# Substitutions in a minibinder against a NUDIX hydrolase

The target was a NUDIX hydrolase from Streptomycetaceae.

Target sequence: MVVPAPRLRRVALVVLLDRCRRTALLVQWAGAWAPLAGGVGFGSSYEVAAAAVARVRTGSAEVRYGAVVGHVWATGPAWSGTRVERRLLLAVPAGPLDAQAVRNLAEAGPLPARWWTAAELRESGVPVRPPELPEVVDGYLDGRLPDGPLTLDWR

Starting binder: GLDKDDKLIIKEKKRGDGSYIVRVIFEPAGLPYGIIDLDWIASNKKDVEKLKKLLYDNMKVFKEESLRDPGDPSYEKIYKLVEENFN

Predicted starting complex, target first:
């Protein structure tokens, strides 16, 4: 008999922000736009995983990370017994991005990607995961995120 | 397709009840956010060896899963592959 073993998996969700253009880099999967993501290794942290995701995408270690701004809690498929915890971090490049860097970042990964403003996301009606992402992006850029952790949905 | 530097690592440890925990790690070359790290419990050593062979023979399924959905790690194709070969 071979059966899956229950395990908590942790996933860092990383939103790369272009502060000047007020855009967030999102990737498309399963019919929705979502942040970059990376698994948190055993014995590691969300911050280490977020840095790895950002470094792979940008090719640079010069990205500032905000504190964890949101928590997403979900279970995996019921038959696997797996639980998945996701935490959202925002990452801001150290300096302004020129047009070539903006294009390079959108083209750097295997999934379709695009830079979105919060307004574009709301107005287009495209599915966004987590759905609170436009409010989080605007709130961060405007310095208006509430104290304490945000509880976010994952659908 | 597989990259020559993609790695599938399978480790096993015998448990106190005689079963085995089998840890399976897939490291897609250059994609740390695509790392897959899953566990199975196998009742005996014969099942461990059958599982190892199955997973090594099907590394491309791991590659596909590592690229599909970085925010929703269901790994359905991998779990179904194993279920279908042990049920």
């Amino acid at each position: 008999m071979v059966v899956p073993a229950p395990r908590l998996r942790r996933v860092a969700l990383v939103v790369l922000l272009d502060r000047c253009r007020r855009t967030a880099l999102l990737v498309q999967w399963a019919g929705a736009w979502a942040p970059l993501a990376g698994g948190v290794g055993f014995g590691s942290s969300y911050e280490v995983a977020a840095a790895a995701v950002a470094r792979v995408r940008t090719g640079s270690a010069e990205v500032r990370y905000g504190a964890v701004v949101g928590h997403v809690w979900a279970t995996g498929p019921a038959w696997s017994g797996t639980r998945v915890e996701r935490r959202l971090l925002l990452a801001v490049p150290a300096g302004p991005l020129d047009a070539q860097a903006v294009r390079n970042l959108a083209e750097a990964g295997p999934l379709p990607a695009r830079w979105w403003t919060a307004a574009e996301l709301r107005e287009s009606g495209v599915p966004v995961r987590p759905p609170e992402l436009p409010e989080v992006v605007d709130g961060y850029l405007d310095g208006r995120l509430p104290d304490g952790p945000l509880t976010l949905d994952w659908r | 397709g597989l990259d020559k530097d993609d790695k599938l690592i399978i480790k096993e440890k015998k448990r106190g009840d005689g079963s085995y925990i089998v840890r399976v790690i897939f490291e897609p070359a250059g994609l740390p956010y695509g790392i897959i790290d899953l566990d199975w419990i196998a009742s005996n050593k014969k099942d461990v060896e059958k599982l190892k062979k199955l997973l090594y023979d099907n590394m491309k399924v791991f590659k596909e899963e590592s690229l599909r959905d970085p925010g929703d790690p269901s790994y359905e194709k991998i779990y179904k592959l194993v279920e279908e070969n042990f049920n």

Every structure and effect on binding described here was predicted by a model, not measured.

## Step 1

The first substitution was Ile41→Tyr, in the binder's third strand. The starting design had no reliable pose, so Ile41 had no assignable partners. The change was predicted to be neutral. The variant could not be placed either, and the parent stayed.

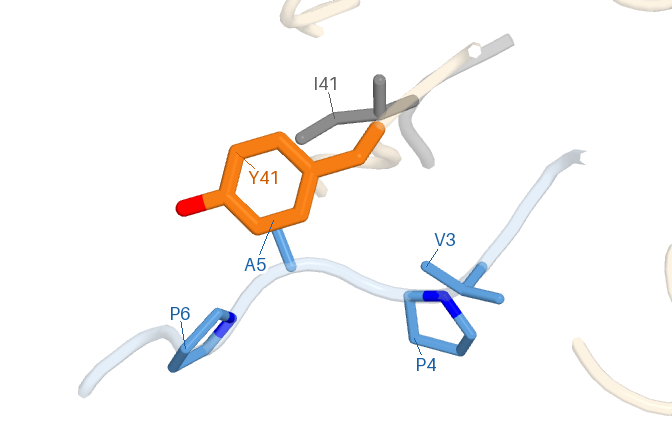
Ile41→Tyr near target Val3, Pro4, Ala5 and Pro6, with the old side chain gray, the new one orange and the target blue. Throughout, dashed lines are the polar contacts of just the one model drawn; a bond that most other predictions lack is treated as absent in the text.

## Step 2

Ile41→Tyr was tried again, now with the loop substitution Gly71→Ala; neither old residue had defined contacts. This design was more likely to bind, by the model, and became the parent. Tyr41 paired its backbone with target Val3 and lay against Val3, Ala5 and Pro6. Ala71 made a backbone hydrogen bond to target Arg86 and touched Trp154. Alanine made the difference, at least alongside Tyr41, perhaps by stiffening the loop.

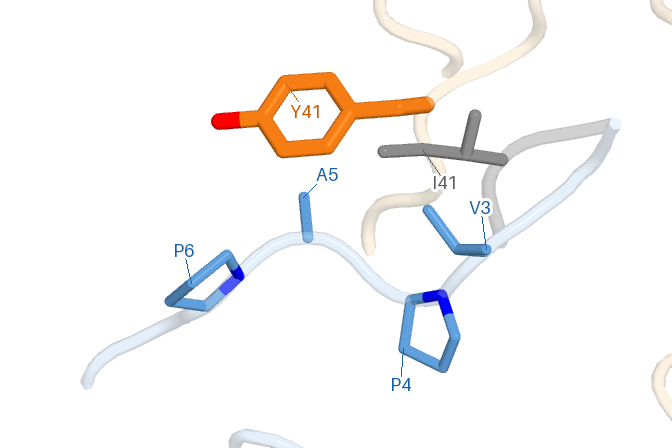
Ile41→Tyr beside target Val3 through Pro6.

## Step 3

Asp37→Gly, Tyr41→Lys and Tyr75→Ile came together. Asp37 had formed a salt bridge with target Arg7, Tyr41 had covered the target's N-terminal stretch, and Tyr75 had rested on target Arg9. The result was a predicted loss, and the parent was kept. No dependable pose remained. Removing a charge pair and two aromatic surfaces was plausibly too much, though the costs could not be separated.

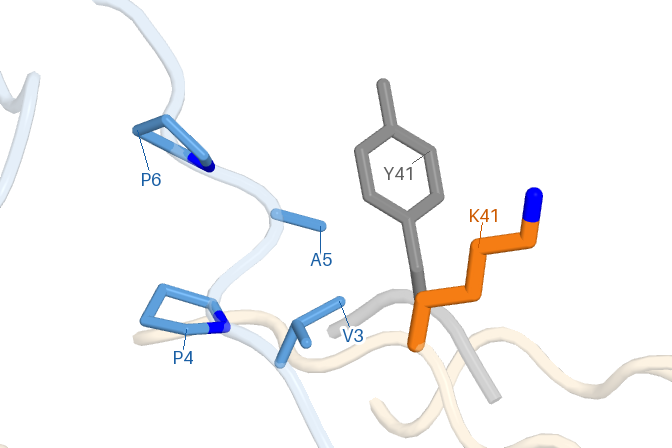
Tyr41→Lys with target Val3 through Pro6.

## Step 4

Gly34→Ala, Ile35→Phe and Asp37→Glu were combined. Of the old residues, only Asp37 had steadily engaged the target, at Arg7 and Arg9. The trio was expected to help and was carried forward. Phe35 lay across target Arg9, Gly39, Val40 and Gly41, with a backbone hydrogen bond to Arg9. Glu37 kept the Arg7 salt bridge, Ala34 made no lasting contact, and binder Tyr33 gained a backbone bond to target Gly39. A flat ring suits a glycine-rich surface, so Phe35 may have contributed, but it was not tested alone.

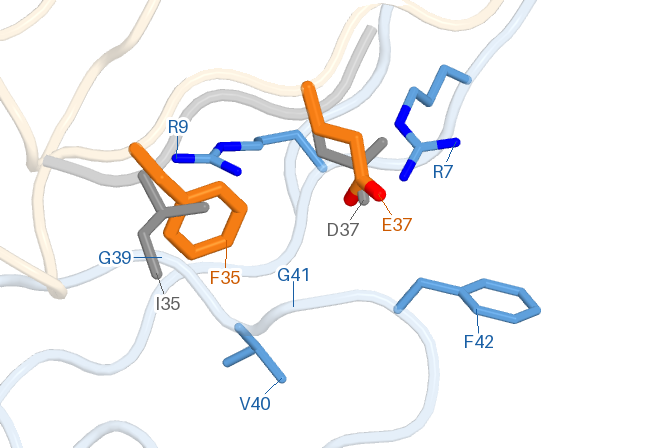
Asp37→Glu and Ile35→Phe with target Arg7, Arg9 and Gly39 through Phe42.

## Step 5

Next came Ala42→Glu and Pro73→Ala. Ala42 had only grazed target Met1 and Val2, while Pro73 had sat against target Val11 and Val84. A large predicted loss ruled the pair out. The model could no longer settle on a pose. Either a charge beside nonpolar residues or a loop loosened by losing proline could have been responsible.

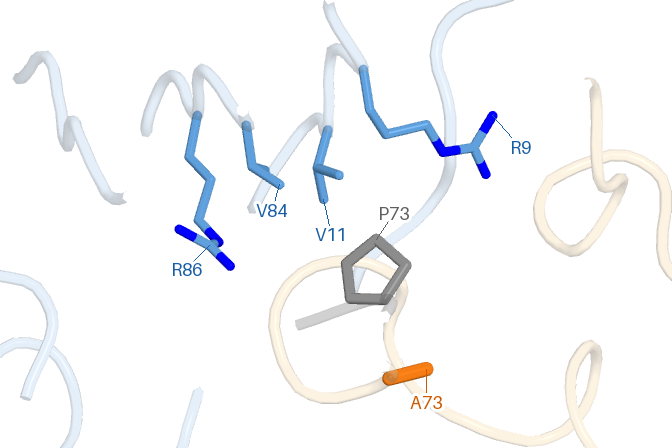
Pro73→Ala, overlaid on the parent's pose, with target Arg9, Val11, Val84 and Arg86.

## Step 6

Phe35→Ile was paired with Tyr79→Phe in the binder's second helix. Phe35 had covered the target's glycine-rich patch; Tyr79 had touched target Pro4, Trp79 and Ser80 and hydrogen-bonded to Thr82. The pair was expected to hurt and was dropped. Ile35 found no stable partner, and Phe79 kept similar packing but lacked the Thr82 bond. Those losses apparently outweighed a new salt bridge from binder Asp69 to target Arg129.

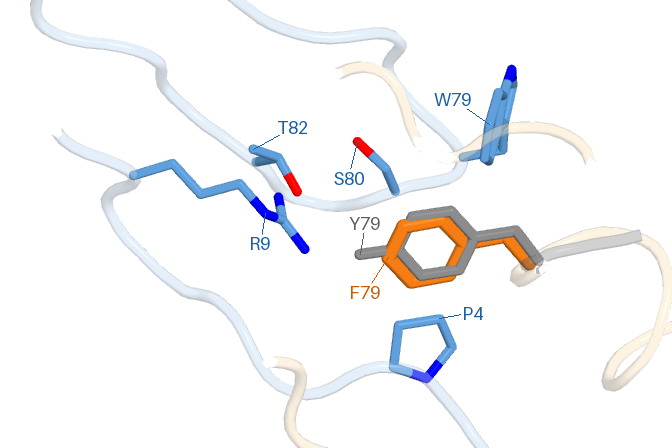
Tyr79→Phe among target Pro4, Arg9, Trp79, Ser80 and Thr82.

## Step 7

Asp72→Ala changed a loop residue that had formed a salt bridge with target Arg86. It was predicted to be beneficial, giving a new parent. Ala72 only brushed target Arg86, Arg129 and Trp154. Binder Ser74 gained a backbone hydrogen bond to target Ser80, while binder Tyr79 lost contact with target Trp79. These contacts did not clearly explain the gain.

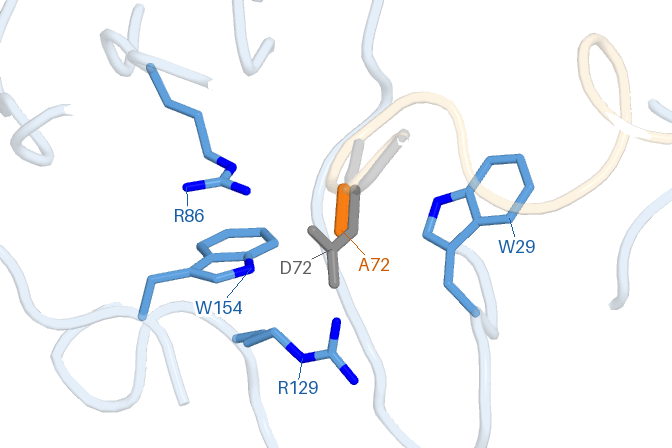
Asp72→Ala near target Trp29, Arg86, Arg129 and Trp154.

## Step 8

Pro70→Val accompanied the reversion Ala72→Asp. Pro70 had leaned on target Trp29 and Ala37, and Ala72 had made only glancing contacts. The model gave a predicted gain, and both were adopted. Val70 kept proline's partners and added target Gly38. Asp72 now bridged both target Arg86 and Arg129, and it touched and hydrogen-bonded to Trp154, although binder Pro73 lost target Val11. Only Val70 distinguished this design from that of step 4, so valine was an advantage, perhaps by letting the loop seat the aspartate better.

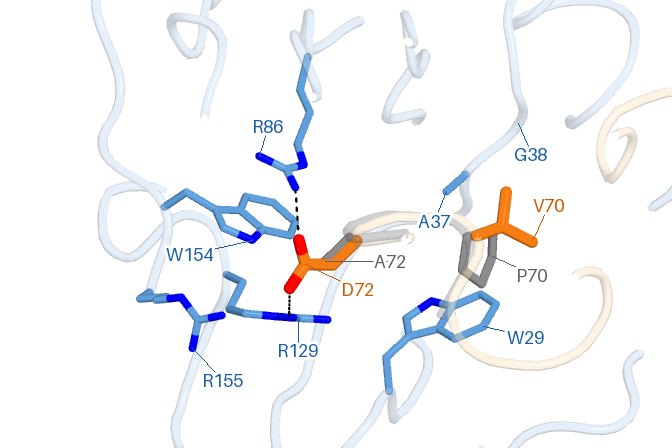
Pro70→Val and Ala72→Asp with target Trp29, Ala37, Gly38, Arg86, Arg129 and Trp154.

## Step 9

Asp72→Gln and Ser74→Phe altered the same loop. Asp72 had held the two target arginines, and Ser74 had touched target Trp79. The variant was much less likely to bind, by the model, and was set aside. Gln72 had no persistent contact, and Phe74 lay on target Thr75, Gly76 and Pro77 instead. Binder Glu37 and Tyr41 also lost contacts, suggesting that the disturbance spread beyond the loop.

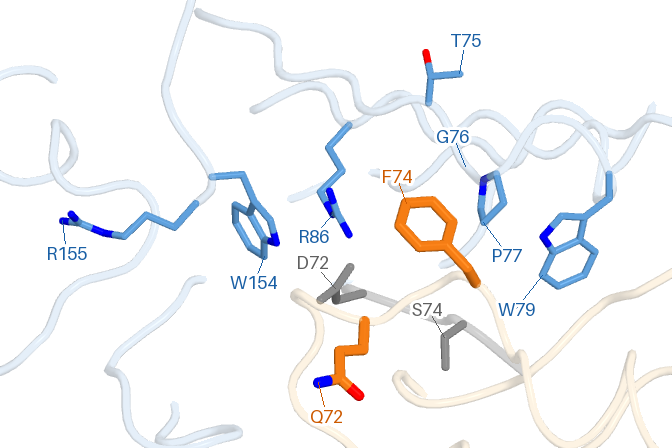
Ser74→Phe and Asp72→Gln with target Thr75 through Pro77, Trp79, Arg86 and Trp154.

## Step 10

Val70→Thr, Ala71→Tyr and Asp72→Pro replaced three neighbors. Valine had packed around target Trp29, while the other two had engaged target Arg86 and Trp154. The set was predicted to be strongly deleterious, so the parent stood. No credible pose emerged. Added polarity, a bulky ring and a constrained backbone could each have disrupted the loop's fit.

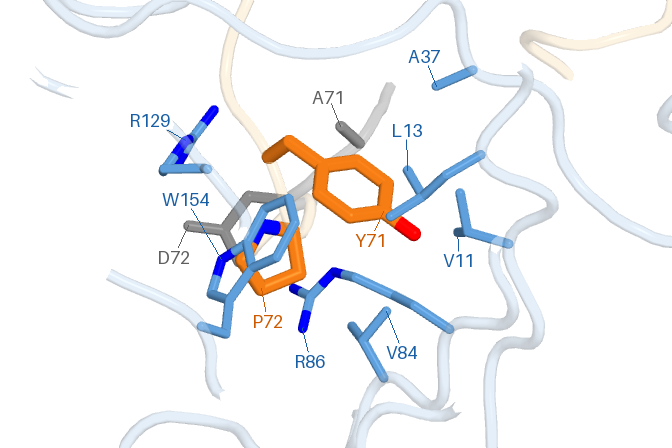
Ala71→Tyr and Asp72→Pro, overlaid on the parent's pose, near target Val84, Arg86, Arg129 and Trp154.

## Step 11

This step joined Phe35→Ser, Tyr41→Lys and Pro73→Ile. The old residues had packed, respectively, on the target's glycine-rich patch, its N-terminal stretch and Val84. Together the substitutions were expected to hurt badly, and none was kept. Ser35 and Lys41 retained backbone hydrogen bonds but no packing, and Ile73 merely skimmed target Pro77. The binder shifted, with its Tyr33 leaving target Gly38, Gly39 and Val53. Backbone bonds alone seemed unable to hold the original pose.

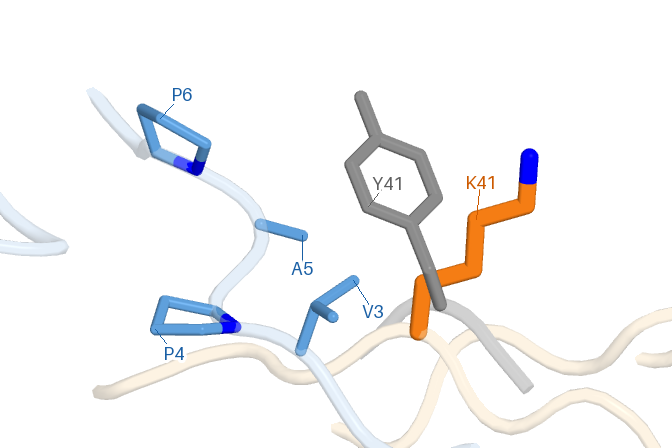
Tyr41→Lys alongside target Val3 through Pro6.

## Step 12

Trp40→Phe, Asp69→Glu and Asp72→Gln were made at once. Trp40 had covered target Val2, Val3 and Pro4; Asp69 had engaged target Trp29 and Arg129, and Asp72 both Arg86 and Arg129. The predicted loss was large, and the parent remained. Phe40 no longer reached Val3, and Glu69 scarcely met Trp29. Gln72 touched Trp29 and kept a hydrogen bond to Trp154, but neither loop position formed a salt bridge. Chemically conservative substitutions had probably weakened two patches together.

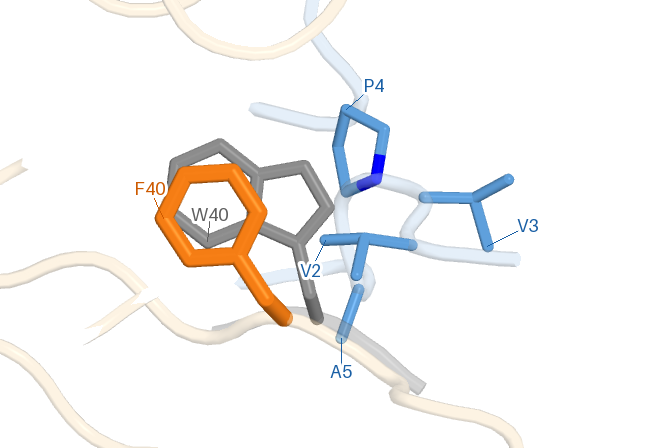
Trp40→Phe against target Val2 through Ala5.

## Step 13

The substitutions were Asp39→Asn, Ser43→Ala and Arg68→Leu. Asp39 had made a salt bridge with target Arg7, Ser43 had hydrogen-bonded to the target's Met1 backbone, and Arg68 had lightly touched target Trp29. The model judged binding far less likely, and the variant was discarded. Asn39 and Ala43 preserved backbone pairing with target Ala5 and Met1 but lost their side-chain interactions, a plausible cause. Leu68 had no steady partner.

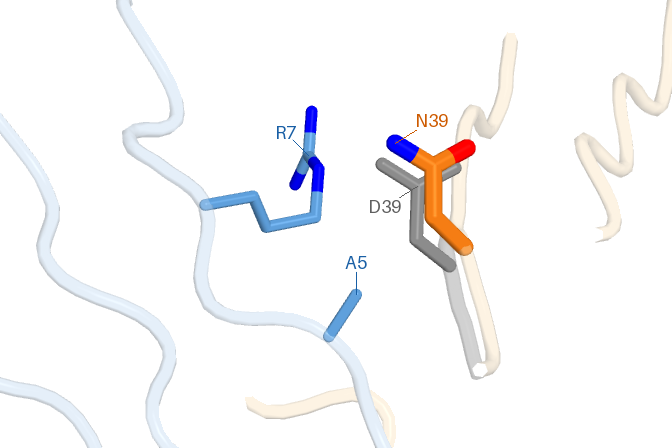
Asp39→Asn with target Ala5 and Arg7.

## Step 14

Asp72→Arg was tested alone, replacing the residue that engaged target Arg86, Arg129 and Trp154. It was predicted to be highly deleterious and was not retained. The binder could no longer be placed with confidence. Since alanine had been accepted here earlier, the likely trouble was a long, positive side chain facing the target's arginines, beyond the missing salt bridges.

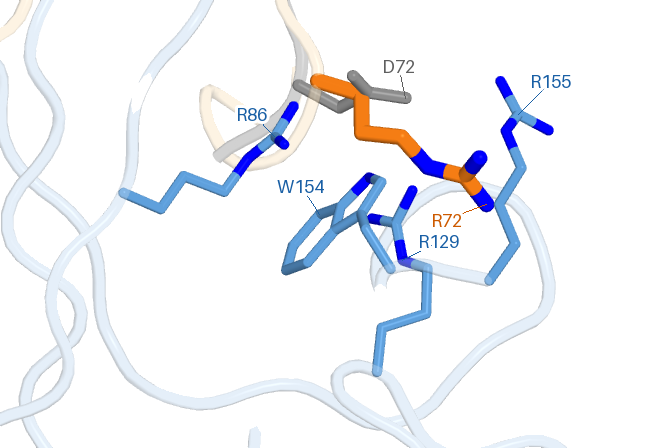
Asp72→Arg, overlaid on the parent's pose, with target Arg86, Arg129, Trp154 and Arg155.

## Step 15

Pro73→Tyr replaced the loop residue resting on target Val84. A large predicted loss left the parent in place. Tyr73 reached target Thr75, Val84 and Arg86, but binder Tyr33 lost target Gly38, Gly39 and Val56 and moved toward Ala37 and Leu111. Every variant lacking this proline had fared poorly, suggesting that its compact, rigid ring set the loop's shape.

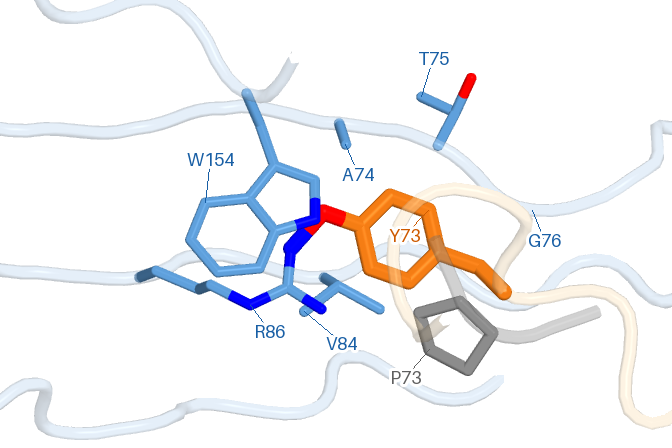
Pro73→Tyr, with the parent overlaid on the variant's pose, near target Thr75, Val84, Arg86 and Trp154.

## What the target wants

The best design came from step 8. It carried Gly34→Ala, Ile35→Phe, Asp37→Glu, Ile41→Tyr, Pro70→Val and Gly71→Ala, had a confidently modelled interface, and was predicted to be far more likely to bind than the start.

Final binder: GLDKDDKLIIKEKKRGDGSYIVRVIFEPAGLPYAFIELDWYASNKKDVEKLKKLLYDNMKVFKEESLRDVADPSYEKIYKLVEENFN

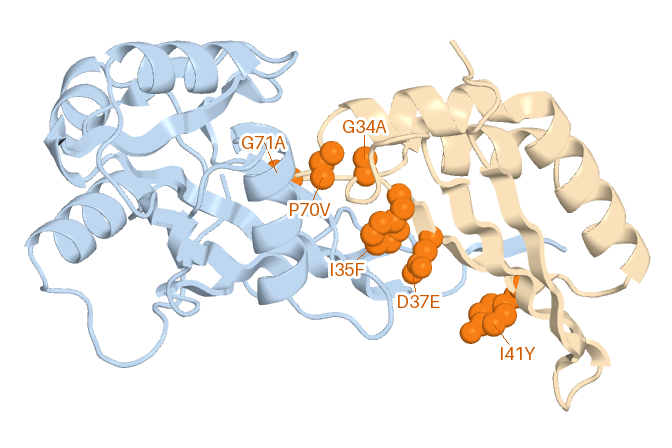
The final complex, with the target pale blue, the binder pale orange and side chains differing from the start as orange spheres.

The predictions favored a binder strand paired with the target's N-terminal residues, with aromatic Trp40 and Tyr41 covering them and Ser43 bonding to target Met1. Acidic Glu37 and Asp39 complemented target Arg7. Binder Tyr33 and Phe35 laid rings on the glycine-rich patch, and binder Tyr79 offered a hydroxyl to target Thr82. Most of these preferences were inferred from combined substitutions.

In the binder's loop, the predictions favored compact Val70, Ala71 and Pro73 against target Trp29, Trp154 and Val84, with Asp69 and Asp72 facing the arginines, although Asp72 was dispensable while Pro70 was present. The clearest things to avoid were a positive charge at binder position 72 and a bulky replacement for Pro73. Variants that stripped the aromatic rings or the charge pairs with target Arg7 were also disfavored.